The target is a cystatin domain-containing protein from the ciliate Stentor coeruleus, and the binder is an antibody Fv.

Target sequence: MKAGGFNAAQAATGEVQNIIEQVRNAVADQIGNVGEYRAHSFQRQVVAGTNYKVKVHIFGDQYIHIKVFVPLPYTQQPPQLSTCETGKTESDPIN

Starting design: VH: QVQLQESGPGLVKPSETLSLTCAVSGYSISDLYGAGWIRQPPGKGLEWIGSILVTGYTYYNPSLKSRVTISVDTSKNQFSLKLSSVTAADTAVYYCAGLDESGEYFDNWGQGTLVTVSS VL: QSVLTQPPSVSAAPGQKVTISCSGSSSNIGLFDVSWYQQLPGTAPKLLIYDNNRRPSGIPDRFSGSKSGTSATLGITGLQTGDEADYYCGTLDDYLYGVFGGGTKLEIK

Computed backbone of the complex, before any changes:
């Protein structure tokens, strides 16, 4: 069975921030106040589209991990929130 | 370490279908994320033909998409390339290469096989 | 479909340093990481750099990579005659199609 399927964690970019902005409301619907909501780091995987796992800074030392699916452009569909996990720290590996 | 080996006819007639296989050894194909096919005309650069994820999902170079089929056969531990309606412009060394675990780059390349399209 | 631009050739003396540029766009290098491939004469390409700046096992640290904006650079220091090869950059575009540069021939003089 193929292990992983996501690349090594990288520092967030403006494009990753733009992606998570498009699911901000979905995240807020699940956890309430999203605070600063700043992408810190991410991992990415090519599928029929792109899966992102993003560590997001909320407030102080509080982070969340979100998974976002970005469909291929021809679908003209926006990024979709897959999961949101709270209670994370800066050093927690993204799962 | 995974090893990849291309095979197929070295000579193909114009208008026919070029058909190649990429045999995977050292690993089960289910341990790979996928593979790509890349070609290189003599004396020229690399051209990506397409990629296939082991799930069967394919990406094709749009300039070739109408003529290309890439497939995976897990029972034979092989990937395949078919390129239909070939012309002399399709003469090239054809490589298969394994995708990394995220599907973003080619981490292991076969030796390549020359395919000549000629009458 | 996007295109990556590399100089056709570069040359340098043994022991020197060279850089090879790879220019793309916001729809490829601006979104995805750059990989570099070395093709020694008569051989298949080999992965040299991935994720912009990481080296696979067995690649010496005199090979380095970087990315800035929509451009990437391969650096080679301590040039050896065995480095004479063609070098290609590669990435994905926004449709997740593979994209290669045209290649750069490194001549050691």
């Amino acid at each position: 069975m193929k292990a992983g399927g996501f690349n090594a964690a990288q520092a967030a970019t403006g494009e990753v921030q733009n992606i998570i902005e498009q699911v901000r409301n979905a995240v807020a619907d699940q956890i309430g106040n999203v605070g600063e909501y700043r992408a810190h780091s991410f991992q990415r995987q090519v599928v029929a589209g792109t899966n992102y796992k993003v560590k997001v800074h909320i407030f102080g030392d509080q982070y969340i991990h979100i998974k976002v699916f970005v469909p291929l452009p021809y679908t003209q569909q926006p990024p979709q929130l897959s999961t949101c996990e709270t209670g994370k720290t800066e050093s927690d590996p993204i799962n | 370490q995974v090893q990849l080996q291309e095979s197929g006819p070295g000579l193909v007639k114009p208008s026919e279908t070029l058909s190649l296989t990429c045999a995977v050894s050292g690993y089960s194909i289910s341990d790979l994320y996928g593979a790509g096919w890349i070609r290189q005309p003599p004396g020229k650069g690399l051209e990506w033909i397409g990629s296939i994820l082991v799930t069967g999902y394919t990406y094709y170079n749009p300039s070739l998409k109408s003529r290309v089929t890439i497939s995976v056969d897990t029972s034979k531990n092989q990937f395949s390339l078919k390129l239909s309606s070939v012309t002399a412009a399709d003469t090239a060394v054809y490589y298969c290469a394994g995708l990394d675990e995220s599907g973003e780059y080619f981490d292991n390349w076969g030796q390549g096989t020359l395919v000549t399209v000629s009458s | 479909q996007s295109v990556l631009t590399q100089p056709p050739s570069v040359s340098a003396a043994p022991g020197q340093k060279v850089t090879i540029s790879c220019s793309g766009s916001s729809s490829n290098i601006g979104l995805f990481d750059v990989s570099w491939y070395q093709q020694l004469p008569g051989t298949a390409p080999k992965l040299l750099i991935y994720d912009n700046n990481r080296r696979p096992s067995g690649i010496p640290d005199r090979f380095s990579g970087s990315k800035s904006g929509t451009s990437a650079t391969l650096g080679i220091t301590g040039l050896q005659t065995g480095d004479e090869a063609d070098y290609y950059c590669g990435t994905l575009d926004d449709y997740l199609y593979g994209v290669f540069g045209g290649g750069t021939k490194l001549e050691i003089k």

The site takes in the target's N-terminal stretch from Lys2 to Gln10, helical Glu15, a strand and turn from Arg44 to Thr50, and Leu72 to Tyr74. Binder residues are labelled VH or VL and numbered sequentially along each chain; unlabelled residues are the target's. All structures and binding effects here are predicted by computation rather than measured in a laboratory.

VL p.Leu96Thr is predicted to impair binding severely. In the starting design, this CDR-L3 leucine rests against Gly49 and Leu72; with threonine, the complex has no reliable placement. A shorter, more polar side chain probably cannot cover that nonpolar patch.

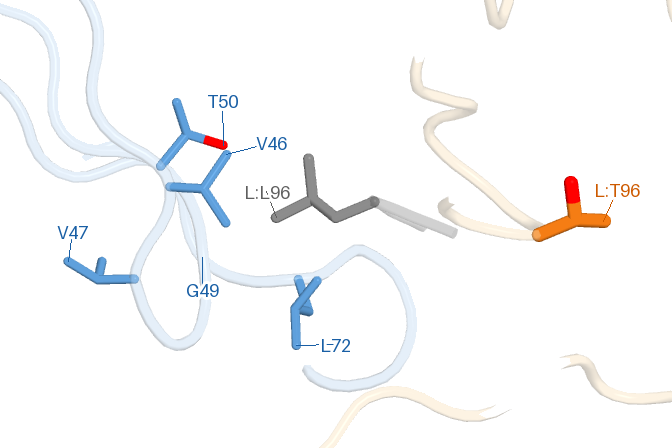
VL p.Leu96Thr overlaid on the earlier pose near Val46, Gly49 and Leu72, with the old side chain gray, the new one orange and target residues blue. In every panel, a dashed line is a polar contact in that particular model; a bond that most other predictions lack is treated as absent in the text.

VL p.Tyr97Asn is predicted to be harmless, but brings no gain and is not kept. Neither residue at this CDR-L3 position makes lasting contact with the target, which may be why the ring is dispensable.

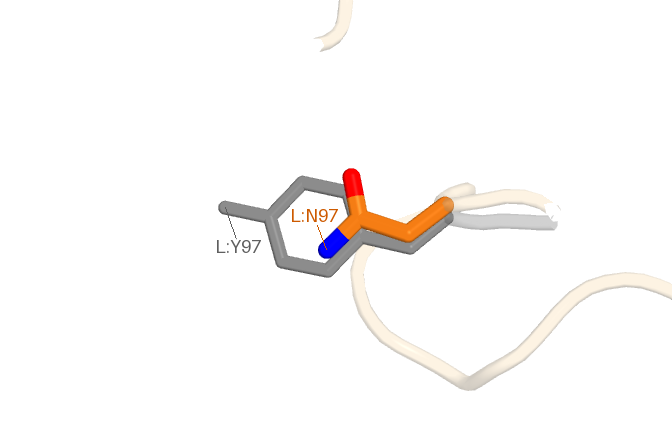
VL p.Tyr97Asn, with no target residue near enough to draw.

VH p.Thr55Ser leaves predicted binding about level. The mutation removes a methyl group from a CDR-H2 residue that has no stable target contact before or after. The starting design remains the best design so far.

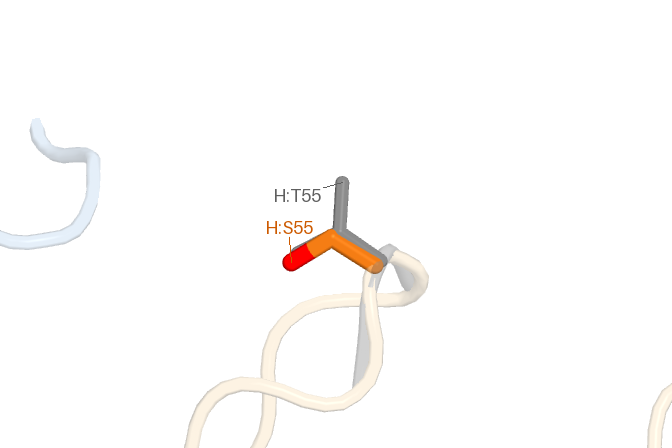
VH p.Thr55Ser, with no target residue in drawing range.

VL p.Phe32Glu/p.Asn52His comes out far behind in the prediction. VL Phe32 in CDR-L1 lies against Arg44, while VL Asn52 in CDR-L2 only grazes Gln10, and the variant has no dependable pose. Glutamate might seem a natural partner for arginine, but it gives up an aromatic face that can shelter the long side chain. That is a plausible cost, although the two mutations cannot be separated.

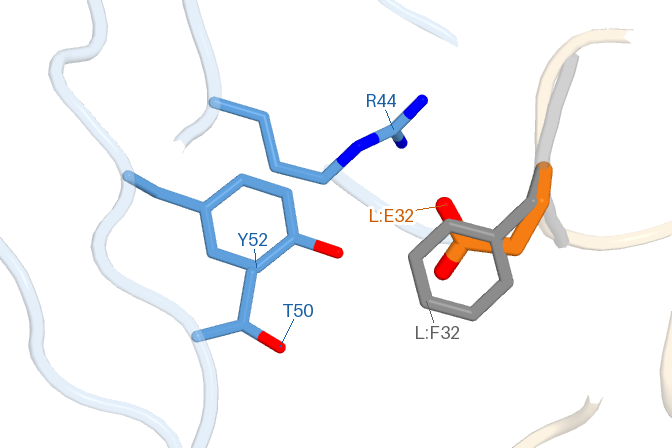
VL p.Phe32Glu overlaid on the earlier pose, with Arg44, Thr50 and Tyr52.

VH p.Asp31Gln/VL p.Leu96Val is much less likely to bind, by the model. VH Asp31 in CDR-H1 only brushes Met1, whereas VL Leu96 covers Gly49 and Leu72. The variant's placement is uncertain. Valine is nonpolar but shaped like threonine, suggesting that reach matters as well as hydrophobicity, though the VH mutation may contribute.

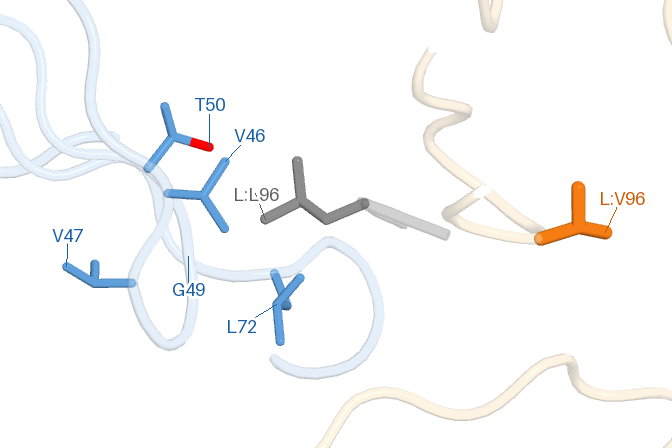
VL p.Leu96Val superimposed on the earlier pose, beside Val46, Gly49 and Leu72.

VH p.Leu53Ile is a poorer predicted binder and is dropped. Both residues at this CDR-H2 position touch Val47, so the contacts alone do not explain the loss. Isoleucine branches closer to the backbone and may fit the target's turn less comfortably.

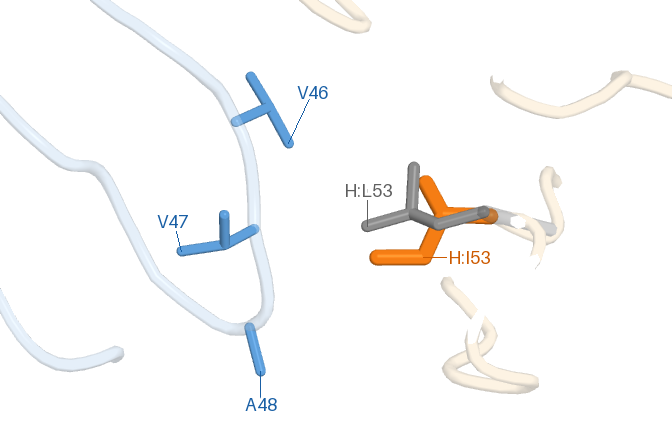
VH p.Leu53Ile next to Val46, Val47 and Ala48.

VH p.Thr55Ser/VL p.Leu31His is predicted to improve binding and becomes the best design so far. VH Ser55 still makes no lasting contact, and it was neutral alone, so the gain probably comes from the histidine in CDR-L1. Like the leucine, VL His31 sits against Glu15 and hydrogen-bonds to Arg44 through its backbone. The contacts are unchanged, but a polar ring may be a better neighbour for a carboxylate.

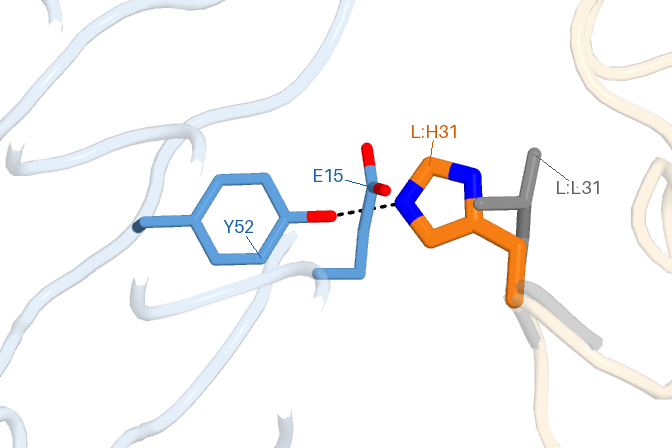
VL p.Leu31His with Glu15 and Tyr52.

VL p.Tyr95Asn comes out ahead in the prediction and is carried forward. The CDR-L3 tyrosine leans on Pro73, while asparagine only skims Leu72 and Pro73. Reduced contact does not explain a gain; perhaps the smaller residue lets the loop settle more easily. An aromatic ring touching the target is not necessarily helping.

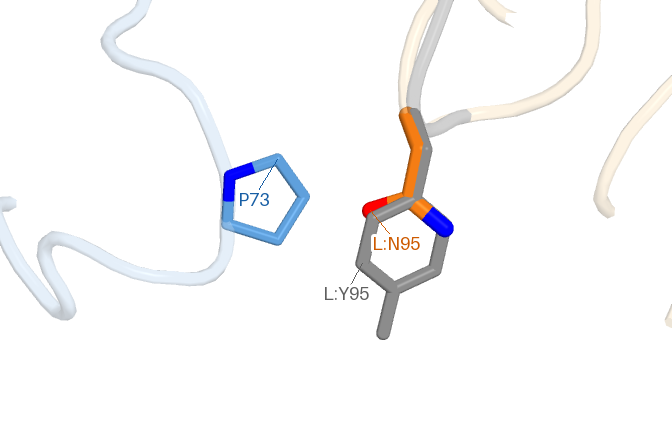
VL p.Tyr95Asn beside Pro73.

VH p.Asp31Pro/VL p.Asp94Ala/p.Leu96Phe is predicted to be very harmful. The aspartates have only glancing contacts, VH Asp31 with Met1 and Ala3, and VL Asp94 with Pro73. No trustworthy pose emerges. Phenylalanine may be too bulky for the place VL Leu96 fills by Gly49 and Leu72, which would fit a need for leucine's particular shape, but proline could also distort CDR-H1.

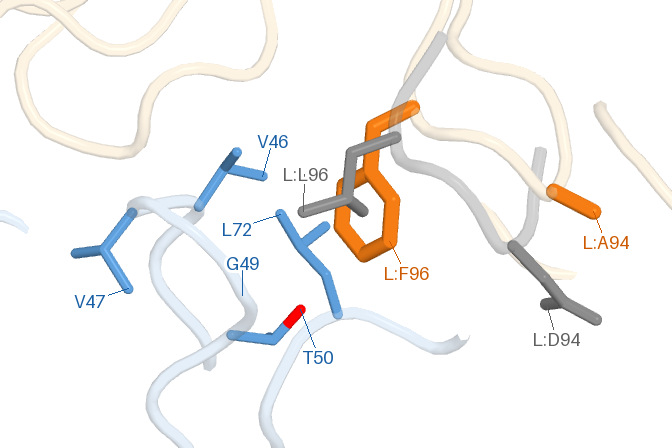
VL p.Leu96Phe/p.Asp94Ala, with Val46, Val47, Gly49, Thr50 and Leu72.

VH p.Tyr57Arg/VL p.Asp33Asn is a far poorer predicted binder. VH Tyr57 in CDR-H2 covers Ala48 and Leu72, and VL Asp33 in CDR-L1 hydrogen-bonds to Gln10 and forms a salt bridge with Arg44. The variant cannot be placed with confidence. It both puts a charge against a nonpolar surface and removes one from an ion pair, and this design cannot apportion the loss.

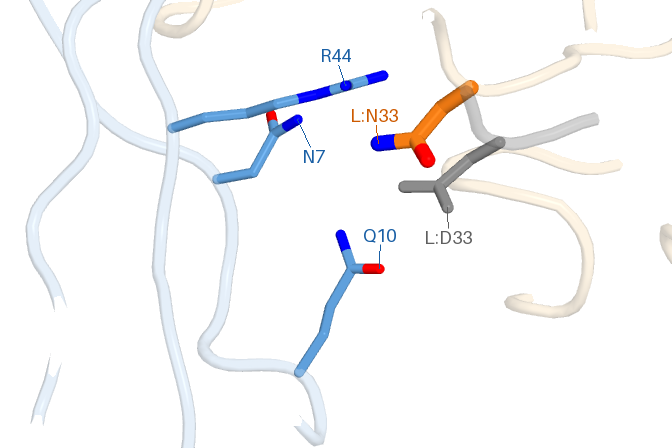
VL p.Asp33Asn near Asn7, Gln10 and Arg44.

VH p.Ser102Gly/VL p.Asp33Ser is about as likely to bind, by the model, and is not kept. In CDR-H3, glycine loses serine's packing against Phe6 and Asn7 but retains the backbone hydrogen bond to Val46. VL Ser33 keeps the bond to Gln10 and gives up the salt bridge. Elsewhere, VH Tyr33 gains contact with Gly5, and VH Glu101 loses its backbone bond to that residue. The salt bridge looks dispensable here, which shifts suspicion in the previous design toward VH p.Tyr57Arg.

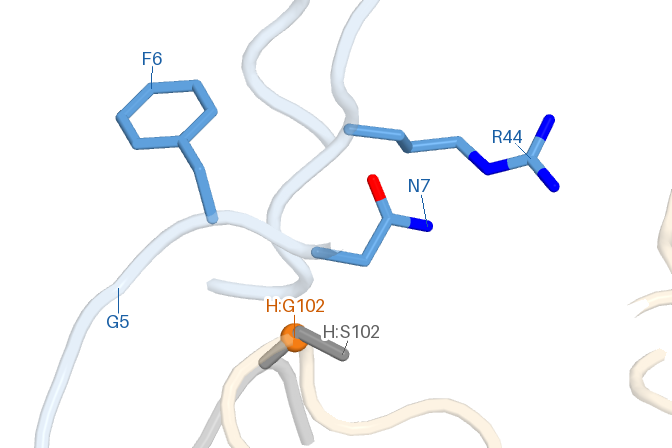
VH p.Ser102Gly with Gly5, Phe6, Asn7 and Arg44.

VH p.Leu32Gly/p.Ser102Gly/VL p.Asp33Ser also comes out level in the prediction, leaving the best design so far unchanged. VH Gly102 again bonds to Val46, and VL Ser33 to Gln10. The added CDR-H1 mutation trades a faint contact with Ala3 for one with Lys2, suggesting that this leucine contributes little.

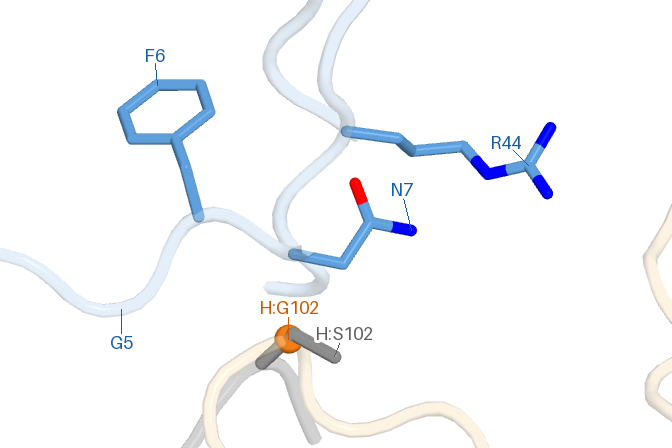
VH p.Ser102Gly among Gly5, Phe6, Asn7 and Arg44.

VH p.Glu101Arg/p.Ser102Tyr/VL p.Phe32Tyr is predicted to impair binding greatly. Beforehand, VH Glu101 and VH Ser102 pair backbone to backbone with Gly5 and Val46, respectively, and VL Phe32 lies against Arg44. Afterwards, no pose is convincing. Larger residues may crowd CDR-H3 out of its close approach, and the arginine brings positive charge near Lys2 and Arg44, but no mutation is isolated.

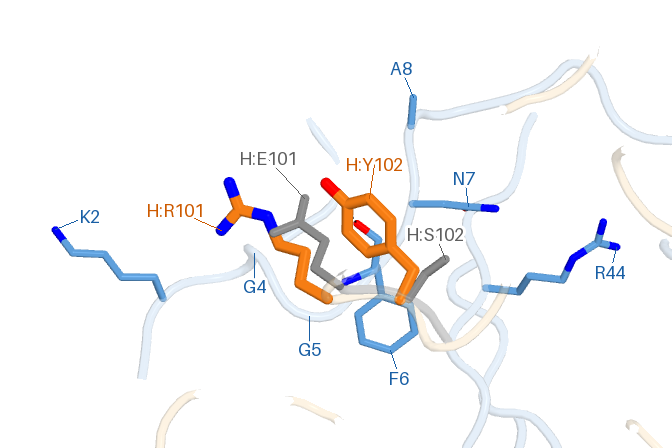
VH p.Ser102Tyr/p.Glu101Arg, with Lys2, Gly5, Phe6, Asn7 and Arg44.

VH p.Glu101Gly is predicted to be harmless and, offering no gain, is set aside. The hydrogen bond to Gly5 survives because it uses only backbone atoms. The glutamate side chain therefore seems unnecessary in this design.

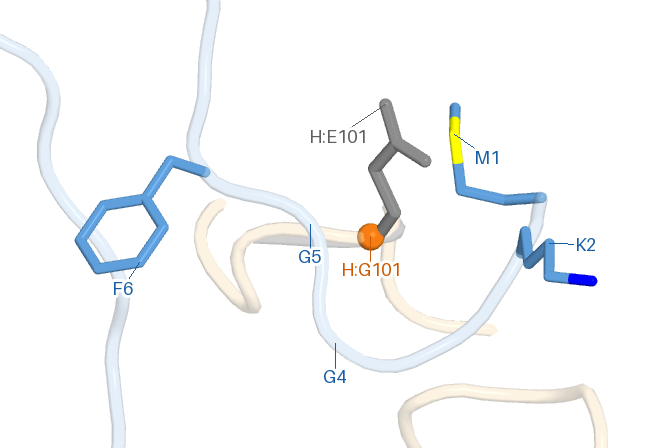
VH p.Glu101Gly near Lys2, Gly4, Gly5 and Phe6.

VH p.Leu32Gly/p.Ser102Gly makes little difference to predicted binding and is not adopted. VH Gly32 grazes Lys2 instead of Ala3, and VH Gly102 keeps the Val46 bond without serine's packing. In CDR-H1, VH Tyr33 gains contact with Gly5 but loses its hydrogen bond to the Val46 backbone. These glycines fare similarly with or without VL p.Asp33Ser, further evidence that the charge there is optional.

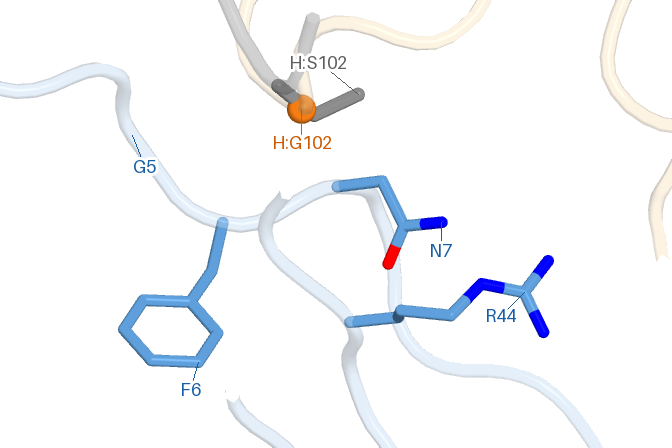
VH p.Ser102Gly alongside Gly5, Phe6, Asn7 and Arg44.

VH p.Gly103Tyr comes out far behind in the prediction. The CDR-H3 glycine has only slight contact with Val46, whereas tyrosine presses against Gly4 and Val46 and hydrogen-bonds to the Gly4 backbone. VH Ser30 gains a backbone bond to Lys2, and VH Tyr33 picks up Lys2 and Ala3 while losing its Val46 bond. The added contacts do not account for the loss. The ring may displace the target's N-terminus or strain a loop that needs glycine's flexibility.

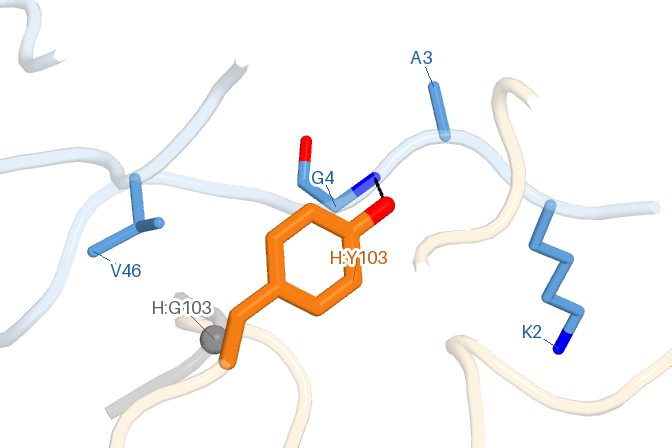
VH p.Gly103Tyr with Lys2, Ala3, Gly4 and Val46.

VH p.Asp31Ser/p.Leu53Tyr/p.Tyr59Phe is far less likely to bind, by the model, and has no reliable pose. VH Asp31 is peripheral, but VH Leu53 meets Val47, and VH Tyr59 in CDR-H2 lies against Val46 and Leu72 while hydrogen-bonding to the backbone of Val47 and Gly49. Phenylalanine lacks the hydroxyl for those bonds, and tyrosine may overfill a position where even isoleucine is unfavourable. Either could explain the result.

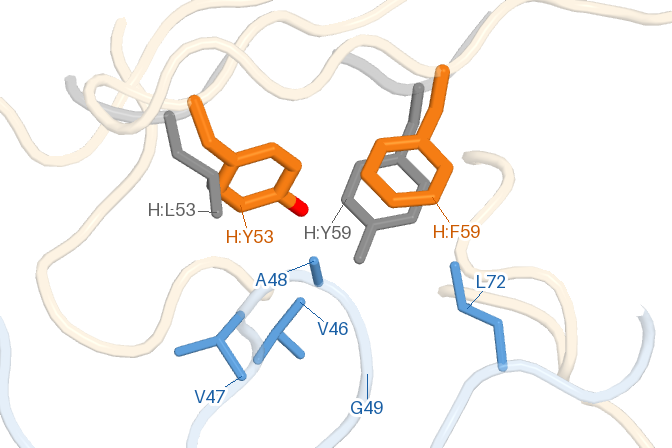
VH p.Tyr59Phe/p.Leu53Tyr beside Val46, Val47, Ala48, Gly49 and Leu72.

VH p.Leu32Gly/p.Asp100Gly/p.Ser102Gly is a better predicted binder and is kept. VH Gly32 makes no lasting target contact, nor does either residue at VH position 100 in CDR-H3. VH Gly102 now bonds to the backbone of both Gly5 and Val46, while VH Glu101 exchanges its Gly5 bond for packing against Phe6. Hydrogen bonds from VH Tyr33 to Val46 and from VH Glu104 to Asn7 disappear. The other two mutations were neutral together, so VH p.Asp100Gly appears to make the difference in their company, perhaps by letting the loop reshape.

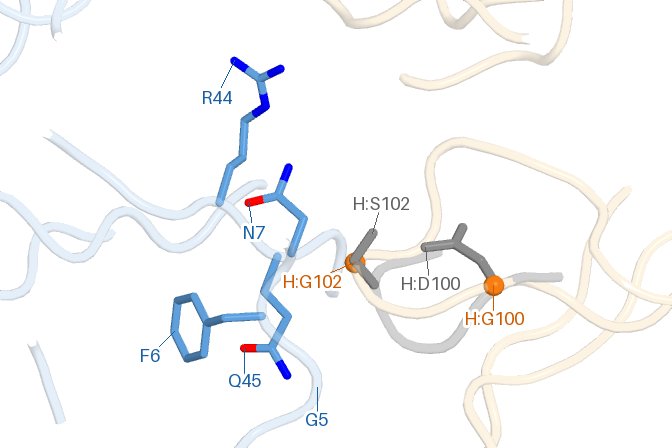
VH p.Ser102Gly/p.Asp100Gly with Gly5, Phe6, Asn7, Arg44 and Gln45.

That design is the best overall. It carries VH p.Leu32Gly/p.Thr55Ser/p.Asp100Gly/p.Ser102Gly and VL p.Leu31His/p.Tyr95Asn, has a confidently modelled interface, and comes out far ahead of the start in the prediction.

Final design: VH: QVQLQESGPGLVKPSETLSLTCAVSGYSISDGYGAGWIRQPPGKGLEWIGSILVSGYTYYNPSLKSRVTISVDTSKNQFSLKLSSVTAADTAVYYCAGLGEGGEYFDNWGQGTLVTVSS VL: QSVLTQPPSVSAAPGQKVTISCSGSSSNIGHFDVSWYQQLPGTAPKLLIYDNNRRPSGIPDRFSGSKSGTSATLGITGLQTGDEADYYCGTLDDNLYGVFGGGTKLEIK

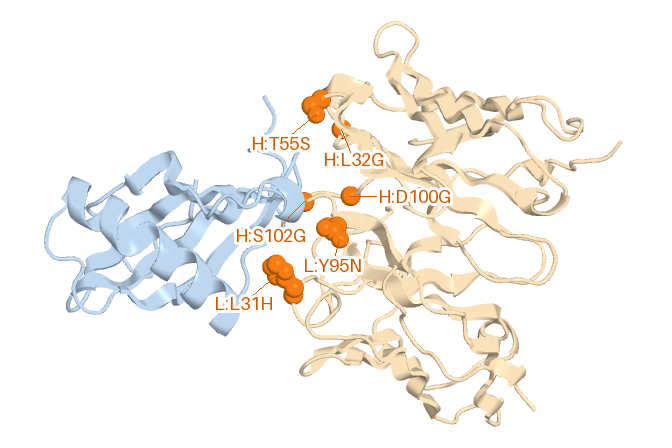
The whole final complex, with the target pale blue, the binder pale orange and side chains that differ from the start as orange spheres.

Against this target, the predictions favour close-fitting nonpolar cover from Val46 to Gly49 and over Leu72. That means leucine at VL 96 and VH 53 and, on less direct evidence, tyrosine at VH 57 and VH 59, the latter offering its hydroxyl to the target's backbone. Arg44 is met by the ring of VL Phe32 and the charges of VH Glu104 and VL Asp33, although serine, which still bonds to Gln10, is tolerated in place of that aspartate. Histidine is preferred at VL 31, where it hydrogen-bonds to Glu15 in the final model, and asparagine is preferred to tyrosine at VL 95. CDR-H3 does best with glycines at VH 100, 102 and 103, its backbone pairing with Gly5 and Val46. The predictions argue against bulk at the tip of that loop, against swapping the interface leucines at VL 96 and VH 53 for beta-branched residues, and against assuming that more contact means better binding.